A phenylalanine in a helix of the target, the ribonuclease P protein component of Croceibacter atlanticus, sat between the site's greasy side chains and met the first helix of a 75-residue minibinder. All structures and binding outcomes here were computed, with no affinity measurement behind them.

Target: MDQSFPNTEHLKGKTLINELFLNGKSVTAYPLRMYYIPLKDNDVKGFKVGVSVPKRNFKLAVHRNRIKRLLRESFRKNKYLVYNGTTQHFALLIVYIGKETPEYEFVETKFKKLVGAFLKAVS

Starting binder: QESEDEREFDEEMKKAFQKASRKVRELVRRNGSSLSEEEYKEKKLEIFREELKDFFDDEEDGEDVFEFLSALVNQ

The predicted pose of the binder on its target:
Amino acid sequence: MDQSFPNTEHLKGKTLINELFLNGKSVTAYPLRMYYIPLKDNDVKGFKVGVSVPKRNFKLAVHRNRIKRLLRESFRKNKYLVYNGTTQHFALLIVYIGKETPEYEFVETKFKKLVGAFLKAVS
Amino acid sequence: QESEDEREFDEEMKKAFQKASRKVRELVRRNGSSLSEEEYKEKKLEIFREELKDFFDDEEDGEDVFEFLSALVNQ
């Protein structure tokens, strides 16, 4: 089962990068963007989820950390919608692409729409 | 409209990925077989992390972004 890692694995990484940015392995429910990558079957831990807030839109760490907490809370409260909606496992990166600091209810509403778009895309 | 923020993010991200990709090609050309596959993975991730740093928060909890990029590179 374990084979040496040939140079072709290096090239496959470049192809996936192109797919992410050219072929749209992401979904959007503005101001939320989620990038997703299928995980191999050997990962029995399930999903890997991260959040990010771009420095280019928010210069102060206090603002970025607040938005990240809202994203994590929305995911934590509603993660069963993601986990129960597909039998596949993914690495997910949720990015806040808006330029204004949001309220929690707004983030949660958009997160649920984001999940709907994701499940449709991977079905 | 909301699509303007989306388009701006996408265009700037694409430029950064293209720049990172060029640096990876230079890395491979310069080093050939002198680096192991693990060393190439590490250097590739460093290049992408540096070129994408303004699009993602890479401070003390930047581990999420690093793990995602690692999954991307290892596909």
């Amino acid at each position: 089962m374990d084979q040496s890692f040939p140079n072709t694995e290096h090239l496959k990484g470049k192809t996936l990068i192109n797919e992410l940015f050219l072929n749209g392995k992401s979904v959007t429910a503005y101001p939320l963007r989620m990038y997703y990558i299928p995980l191999k079957d050997n990962d029995v831990k399930g999903f890997k989820v991260g959040v990010s807030v771009p420095k280019r839109n928010f210069k102060l760490a206090v603002h970025r950390n607040r938005i990240k907490r809202l994203l994590r809370e929305s995911f934590r409260k509603n993660k069963y919608l993601v986990y129960n909606g597909t039998t596949q496992h993914f690495a997910l990166l949720i990015v806040y692409i808006g330029k204004e600091t949001p309220e929690y209810e707004f983030v949660e509403t958009k997160f649920k729409k984001l999940v709907g778009a994701f499940l449709k895309a991977v079905s | 409209q909301e699509s303007e923020d989306e388009r701006e993010f996408d265009e700037e991200m694409k430029k950064a990925f293209q720049k990172a990709s060029r640096k990876v090609r230079e890395l491979v050309r310069r080093n050939g077989s002198s680096l192991s596959e693990e060393e190439y993975k590490e250097k590739k991730l460093e290049i992408f992390r540096e070129e994408l740093k303004d699009f993602f928060d890479d401070e003390e909890d930047g581990e999420d972004v690093f793990e995602f990029l690692s999954a991307l590179v290892n596909q």

That phenylalanine was target F21. The binder's three helices also reached the target's strands and a basic stretch including K55, R56 and R64. Substitutions always refer to the binder, and each trial was compared with the running best.

## Trial 1: F17->W/N74->W

F17, in helix 1, lay against target I17 and F21, while N74 in helix 3 had no lasting partner. The pair was predicted to be neutral and was dropped. W17 kept only I17 and W74 found nothing, so the added bulk apparently went unused.

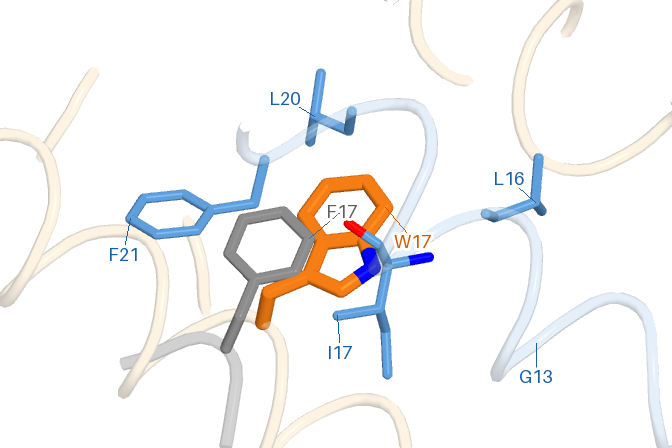
F17->W beside target I17 and F21, with the old side chain gray, the new one orange and target residues blue. These views use one predicted model apiece and draw its polar contacts as dashes; a bond that most other predictions lack is treated as absent in the text.

## Trial 2: D5->Q/F55->Q

D5, in helix 1, hydrogen-bonded to target Y30 and touched K99; F55, in helix 2, leaned on target R56. Predicted binding hardly changed, and neither substitution was kept. Q5 retained its neighbors without the hydrogen bond and Q55 only grazed the target, suggesting that neither original interaction was essential.

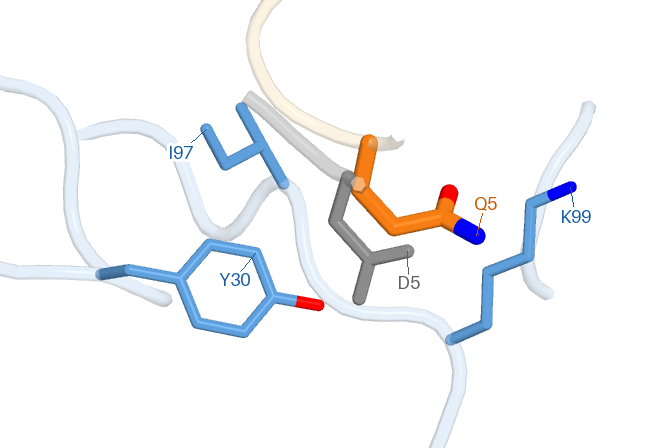
D5->Q with target Y30, I97 and K99.

## Trial 3: F55->I

Here the ring against target R56 was replaced alone. This was predicted to boost binding greatly, giving a new running best. I55 took over from binder D54 a backbone hydrogen bond to target K55, and binder K53 added another. Since glutamine had brought no such gain in its trial, the branched side chain may have settled the backbone particularly well.

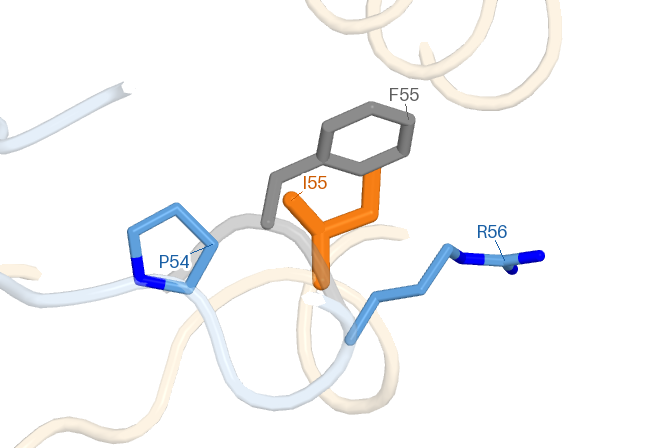
F55->I with target P54 and R56.

## Trial 4: M13->L/A71->V

M13, in helix 1, touched target F21, and A71, in helix 3, brushed target I37 and A91. The prediction stayed about level, so the running best stood. L13 added target L22 and V71 nestled against target I37, L39 and A91, yet the extra packing brought no evident reward.

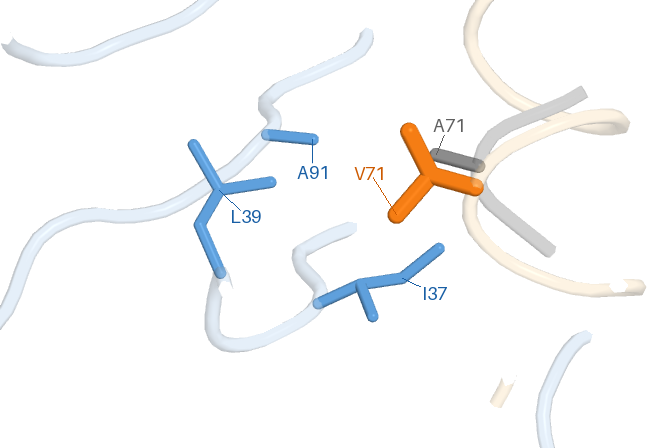
A71->V with target I37, L39 and A91.

## Trial 5: K44->L/D61->E

Neither K44 in helix 2 nor D61 in helix 3 held a persistent contact in the running best. The variant came out ahead in the prediction and was carried forward. L44 rested on target G13, while E61 remained unengaged. Trading lysine for leucine near a basic target helix plausibly helped, though neither substitution was tested alone.

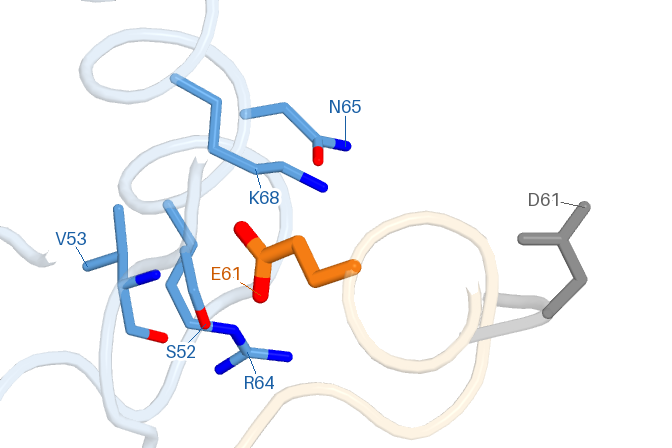
D61->E with target R64 and K68, the old binder laid onto the new pose.

## Trial 6: E37->D/A71->V

E37, in helix 2, had no regular partner, and A71 skimmed target L39 and A91. Together the substitutions were expected to enhance affinity, and both were retained. The new side chains made only glancing contacts, but binder Q75 gained a hydrogen bond to the backbone of target K40. The gain may have been indirect, and V71 had earlier belonged to a neutral pair.

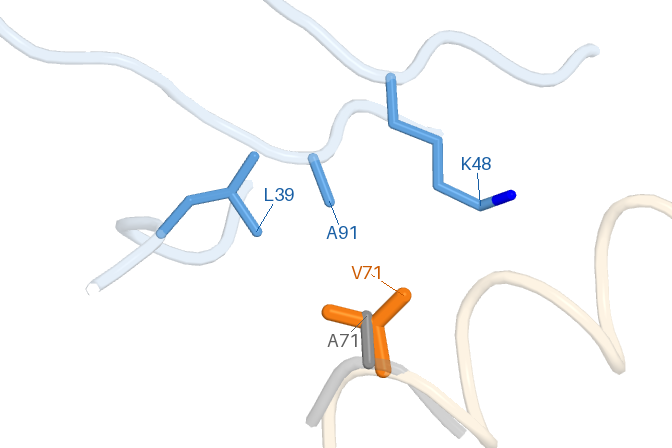
A71->V with target L39, K48 and A91.

## Trial 7: F68->W

F68, in helix 3, filled a hydrophobic patch formed by target L20, Y35 to I37 and A91 to L93. Tryptophan was predicted to impair binding and was discarded. It lost target L20 and Y36, and binder Q75 lost its bond to target K40. The larger ring probably fitted this patch less well.

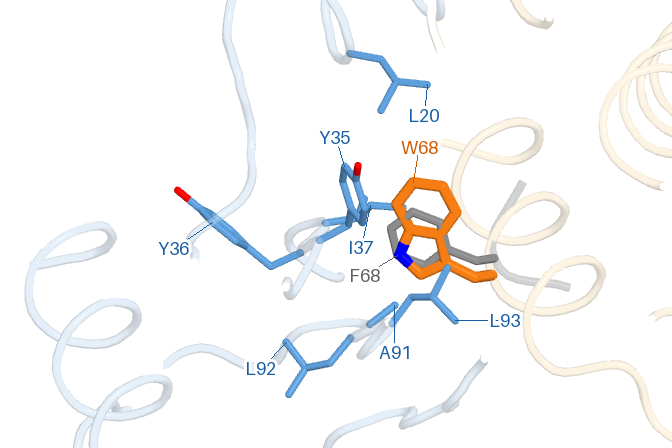
F68->W with target L20, Y35, I37 and L93.

## Trial 8: E67->Y

E67, in helix 3, had no stable contact at this stage. The substitution was predicted to be deleterious and was not kept. Y67 lay along target K48, but binder Q75 again let go of target L39 and K40. Removing an acid beside a lysine may also have cost some attraction.

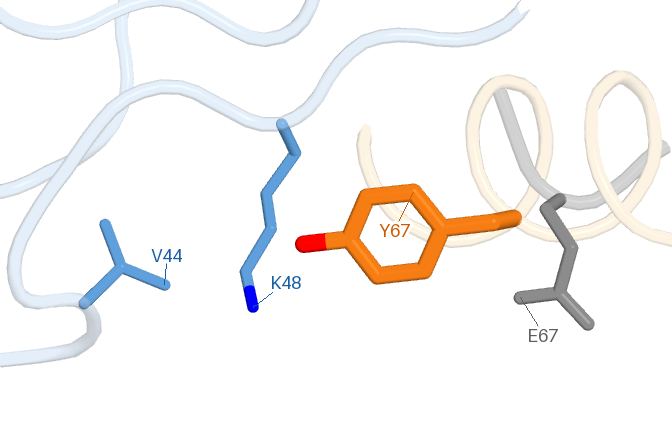
E67->Y with target V44 and K48.

## Trial 9: S33->D/D57->G

Both positions were in loops: S33 was unengaged, whereas D57 formed salt bridges with target R64 and K68. The pair was predicted to improve binding and became the running best. D33 and G57 scarcely reached the target, but binder F17, S21 and V28 gained target N18, K14 and L11, respectively. Glycine's flexibility or the new acid might have helped seat helix 1.

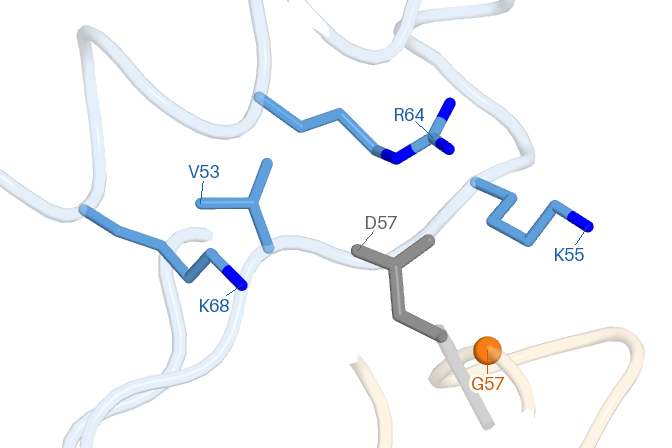
D57->G with target K55, R64 and K68.

## Trial 10: E6->D/F68->W

E6, in helix 1, touched target I97, and F68's patch now included target F21. This variant came out behind in the prediction and was set aside. D6 formed a salt bridge with target R33 and W68 kept the same neighbors, so the contacts explained little, although the outcome matched the earlier tryptophan trial.

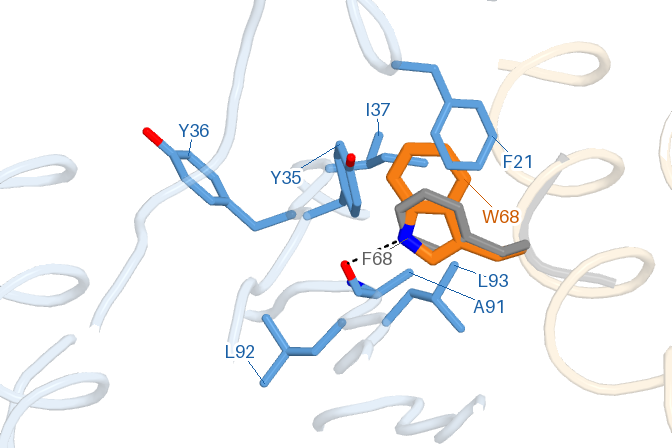
F68->W with target F21, Y35, I37 and L93.

## Trial 11: L44->F/F56->Y

In helix 2, L44 lay against target G13 and K14, and F56 against target S52, P54 and V95. The changes were expected to reduce affinity sharply and were rejected. The binder moved, F44 lost contact, and Y56 hydrogen-bonded to S52 but left V95. Either the bulkier ring at 44 or the hydroxyl at 56 could have disturbed the fit.

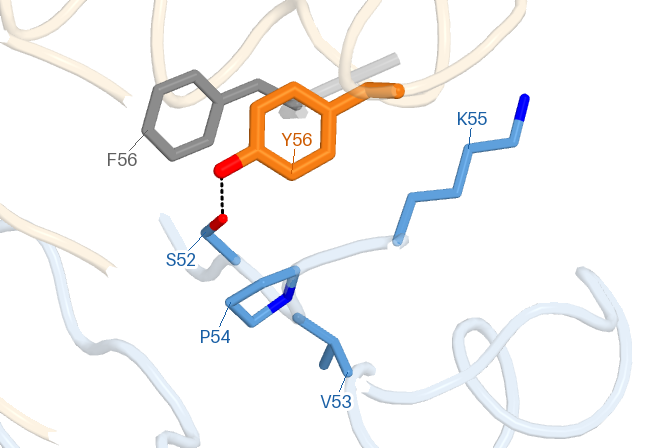
F56->Y with target S52 and P54, the old binder laid onto the new pose.

## Trial 12: F9->A/F68->L

F9, in helix 1, covered target P54, V95 and I97, while F68 occupied its broad patch. Shrinking both was predicted to diminish binding, so neither change survived. The binder repositioned, with A9 keeping only I97 and L68 meeting target K48, V49 and A91. Lost hydrophobic coverage was the likely cause, at either position or both.

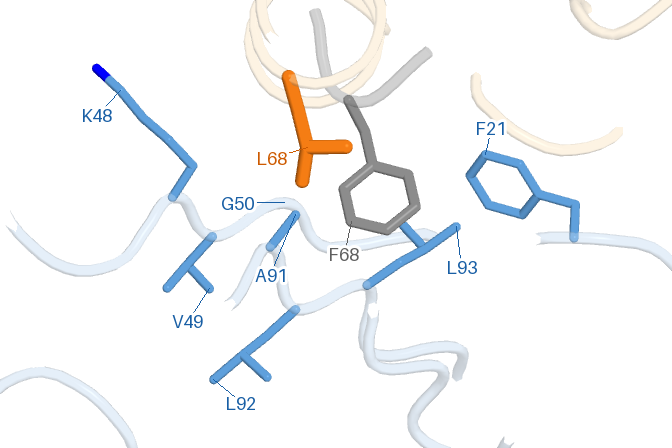
F68->L with target K48, V49, A91 and L93.

## Trial 13: F9->K/D33->E

F9 rested on target P54, V95 and I97, and loop residue D33 grazed target H10. The pair was predicted to be strongly deleterious and was abandoned. No reliable bound arrangement emerged, so new contacts could not be read. A charge on that nonpolar surface seemed the likelier culprit, but this remained an inference.

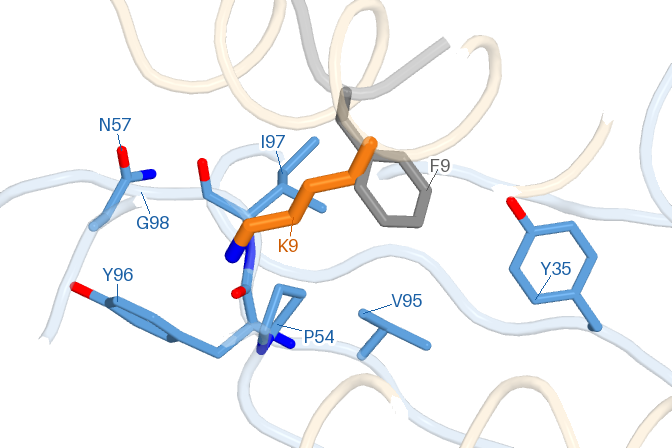
F9->K with target P54, V95 and I97, the variant laid onto the earlier design's pose.

## Trial 14: Y40->F

Y40, in helix 2, leaned against target H10. Removing its hydroxyl was predicted to be neutral, and tyrosine stayed. F40 held the same contact, suggesting that the hydroxyl contributed little.

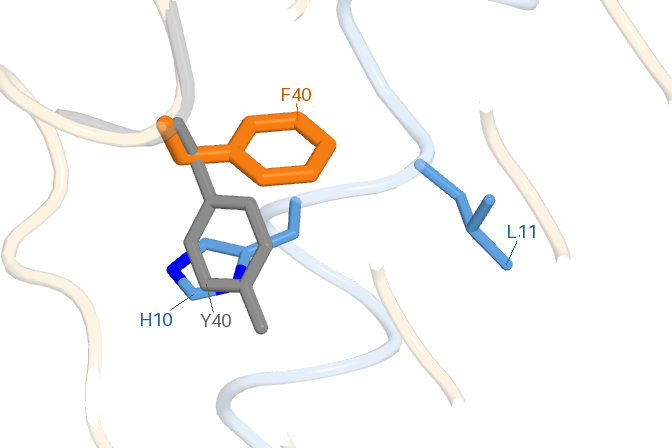
Y40->F with target H10 and L11.

## Trial 15: S21->Y/G57->Q

S21, in helix 1, touched target K14 and hydrogen-bonded to N18; G57 brushed target K55. The variant fell far behind in the prediction and was dropped. Q57 reached K55, but Y21 lost both partners, and binder M13 slipped off target F21. Tyrosine may have crowded helix 1 away, or the loop may have needed glycine.

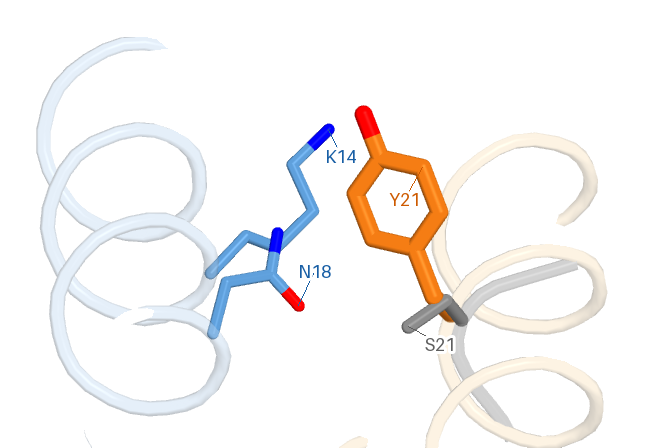
S21->Y with target K14 and N18.

## Trial 16: F56->I/G57->E

F56 sat against target S52, P54 and V95, with G57 just reaching target K55. The pair was predicted to impair binding severely and was not adopted. I56 traded P54 for target F21, E57 made only faint contacts, and binder I55 lost its backbone bond to K55. Either substitution could have distorted this turn.

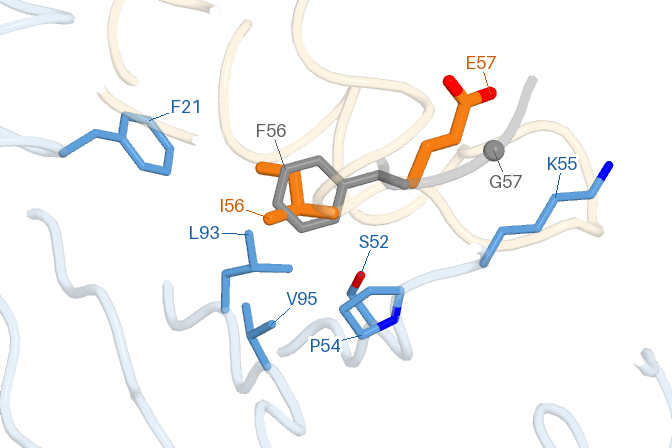
F56->I/G57->E with target F21, S52, P54, K55 and V95.

## What this target wants

The overall best came from trial 9 and carried S33->D/E37->D/K44->L/F55->I/D57->G/D61->E/A71->V. It was predicted to bind far better than the start, with a confidently modelled interface.

Final binder: QESEDEREFDEEMKKAFQKASRKVRELVRRNGDSLSDEEYKEKLLEIFREELKDIFGDEEEGEDVFEFLSVLVNQ

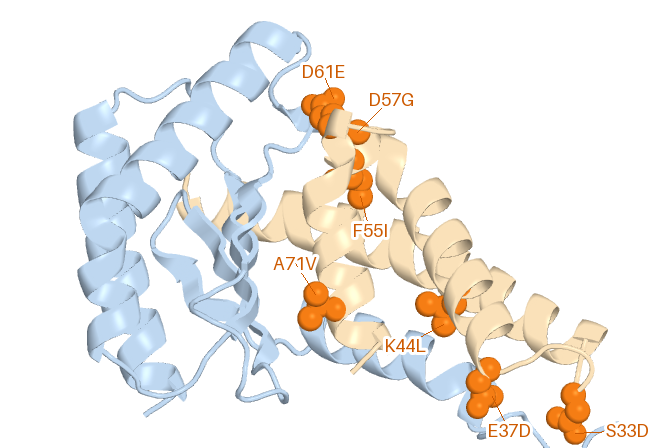
The final complex, with the target pale blue, the binder pale orange and side chains that differ from the start as orange spheres.

The predictions favored a hydrophobic center: binder F68 on the target's strands, F9 and F56 around target P54 and V95, and F17, L69 and L72 against the helix bearing target I17 and F21. Isoleucine at binder 55, with its backbone bonded to target K55, gave the clearest single gain. Acids lined the rim, with binder D5 and E8 pairing with target K99, D10 with R33, E61 with R64 and D64 with R72.

The predictions also favored small residues at binder 21 and 57 and leucine at 44, although that evidence came from paired substitutions. They argued against tryptophan at 68 and tyrosine at 67 and, less directly, against replacing the phenylalanines at 9 and 56 or shrinking the one at 68.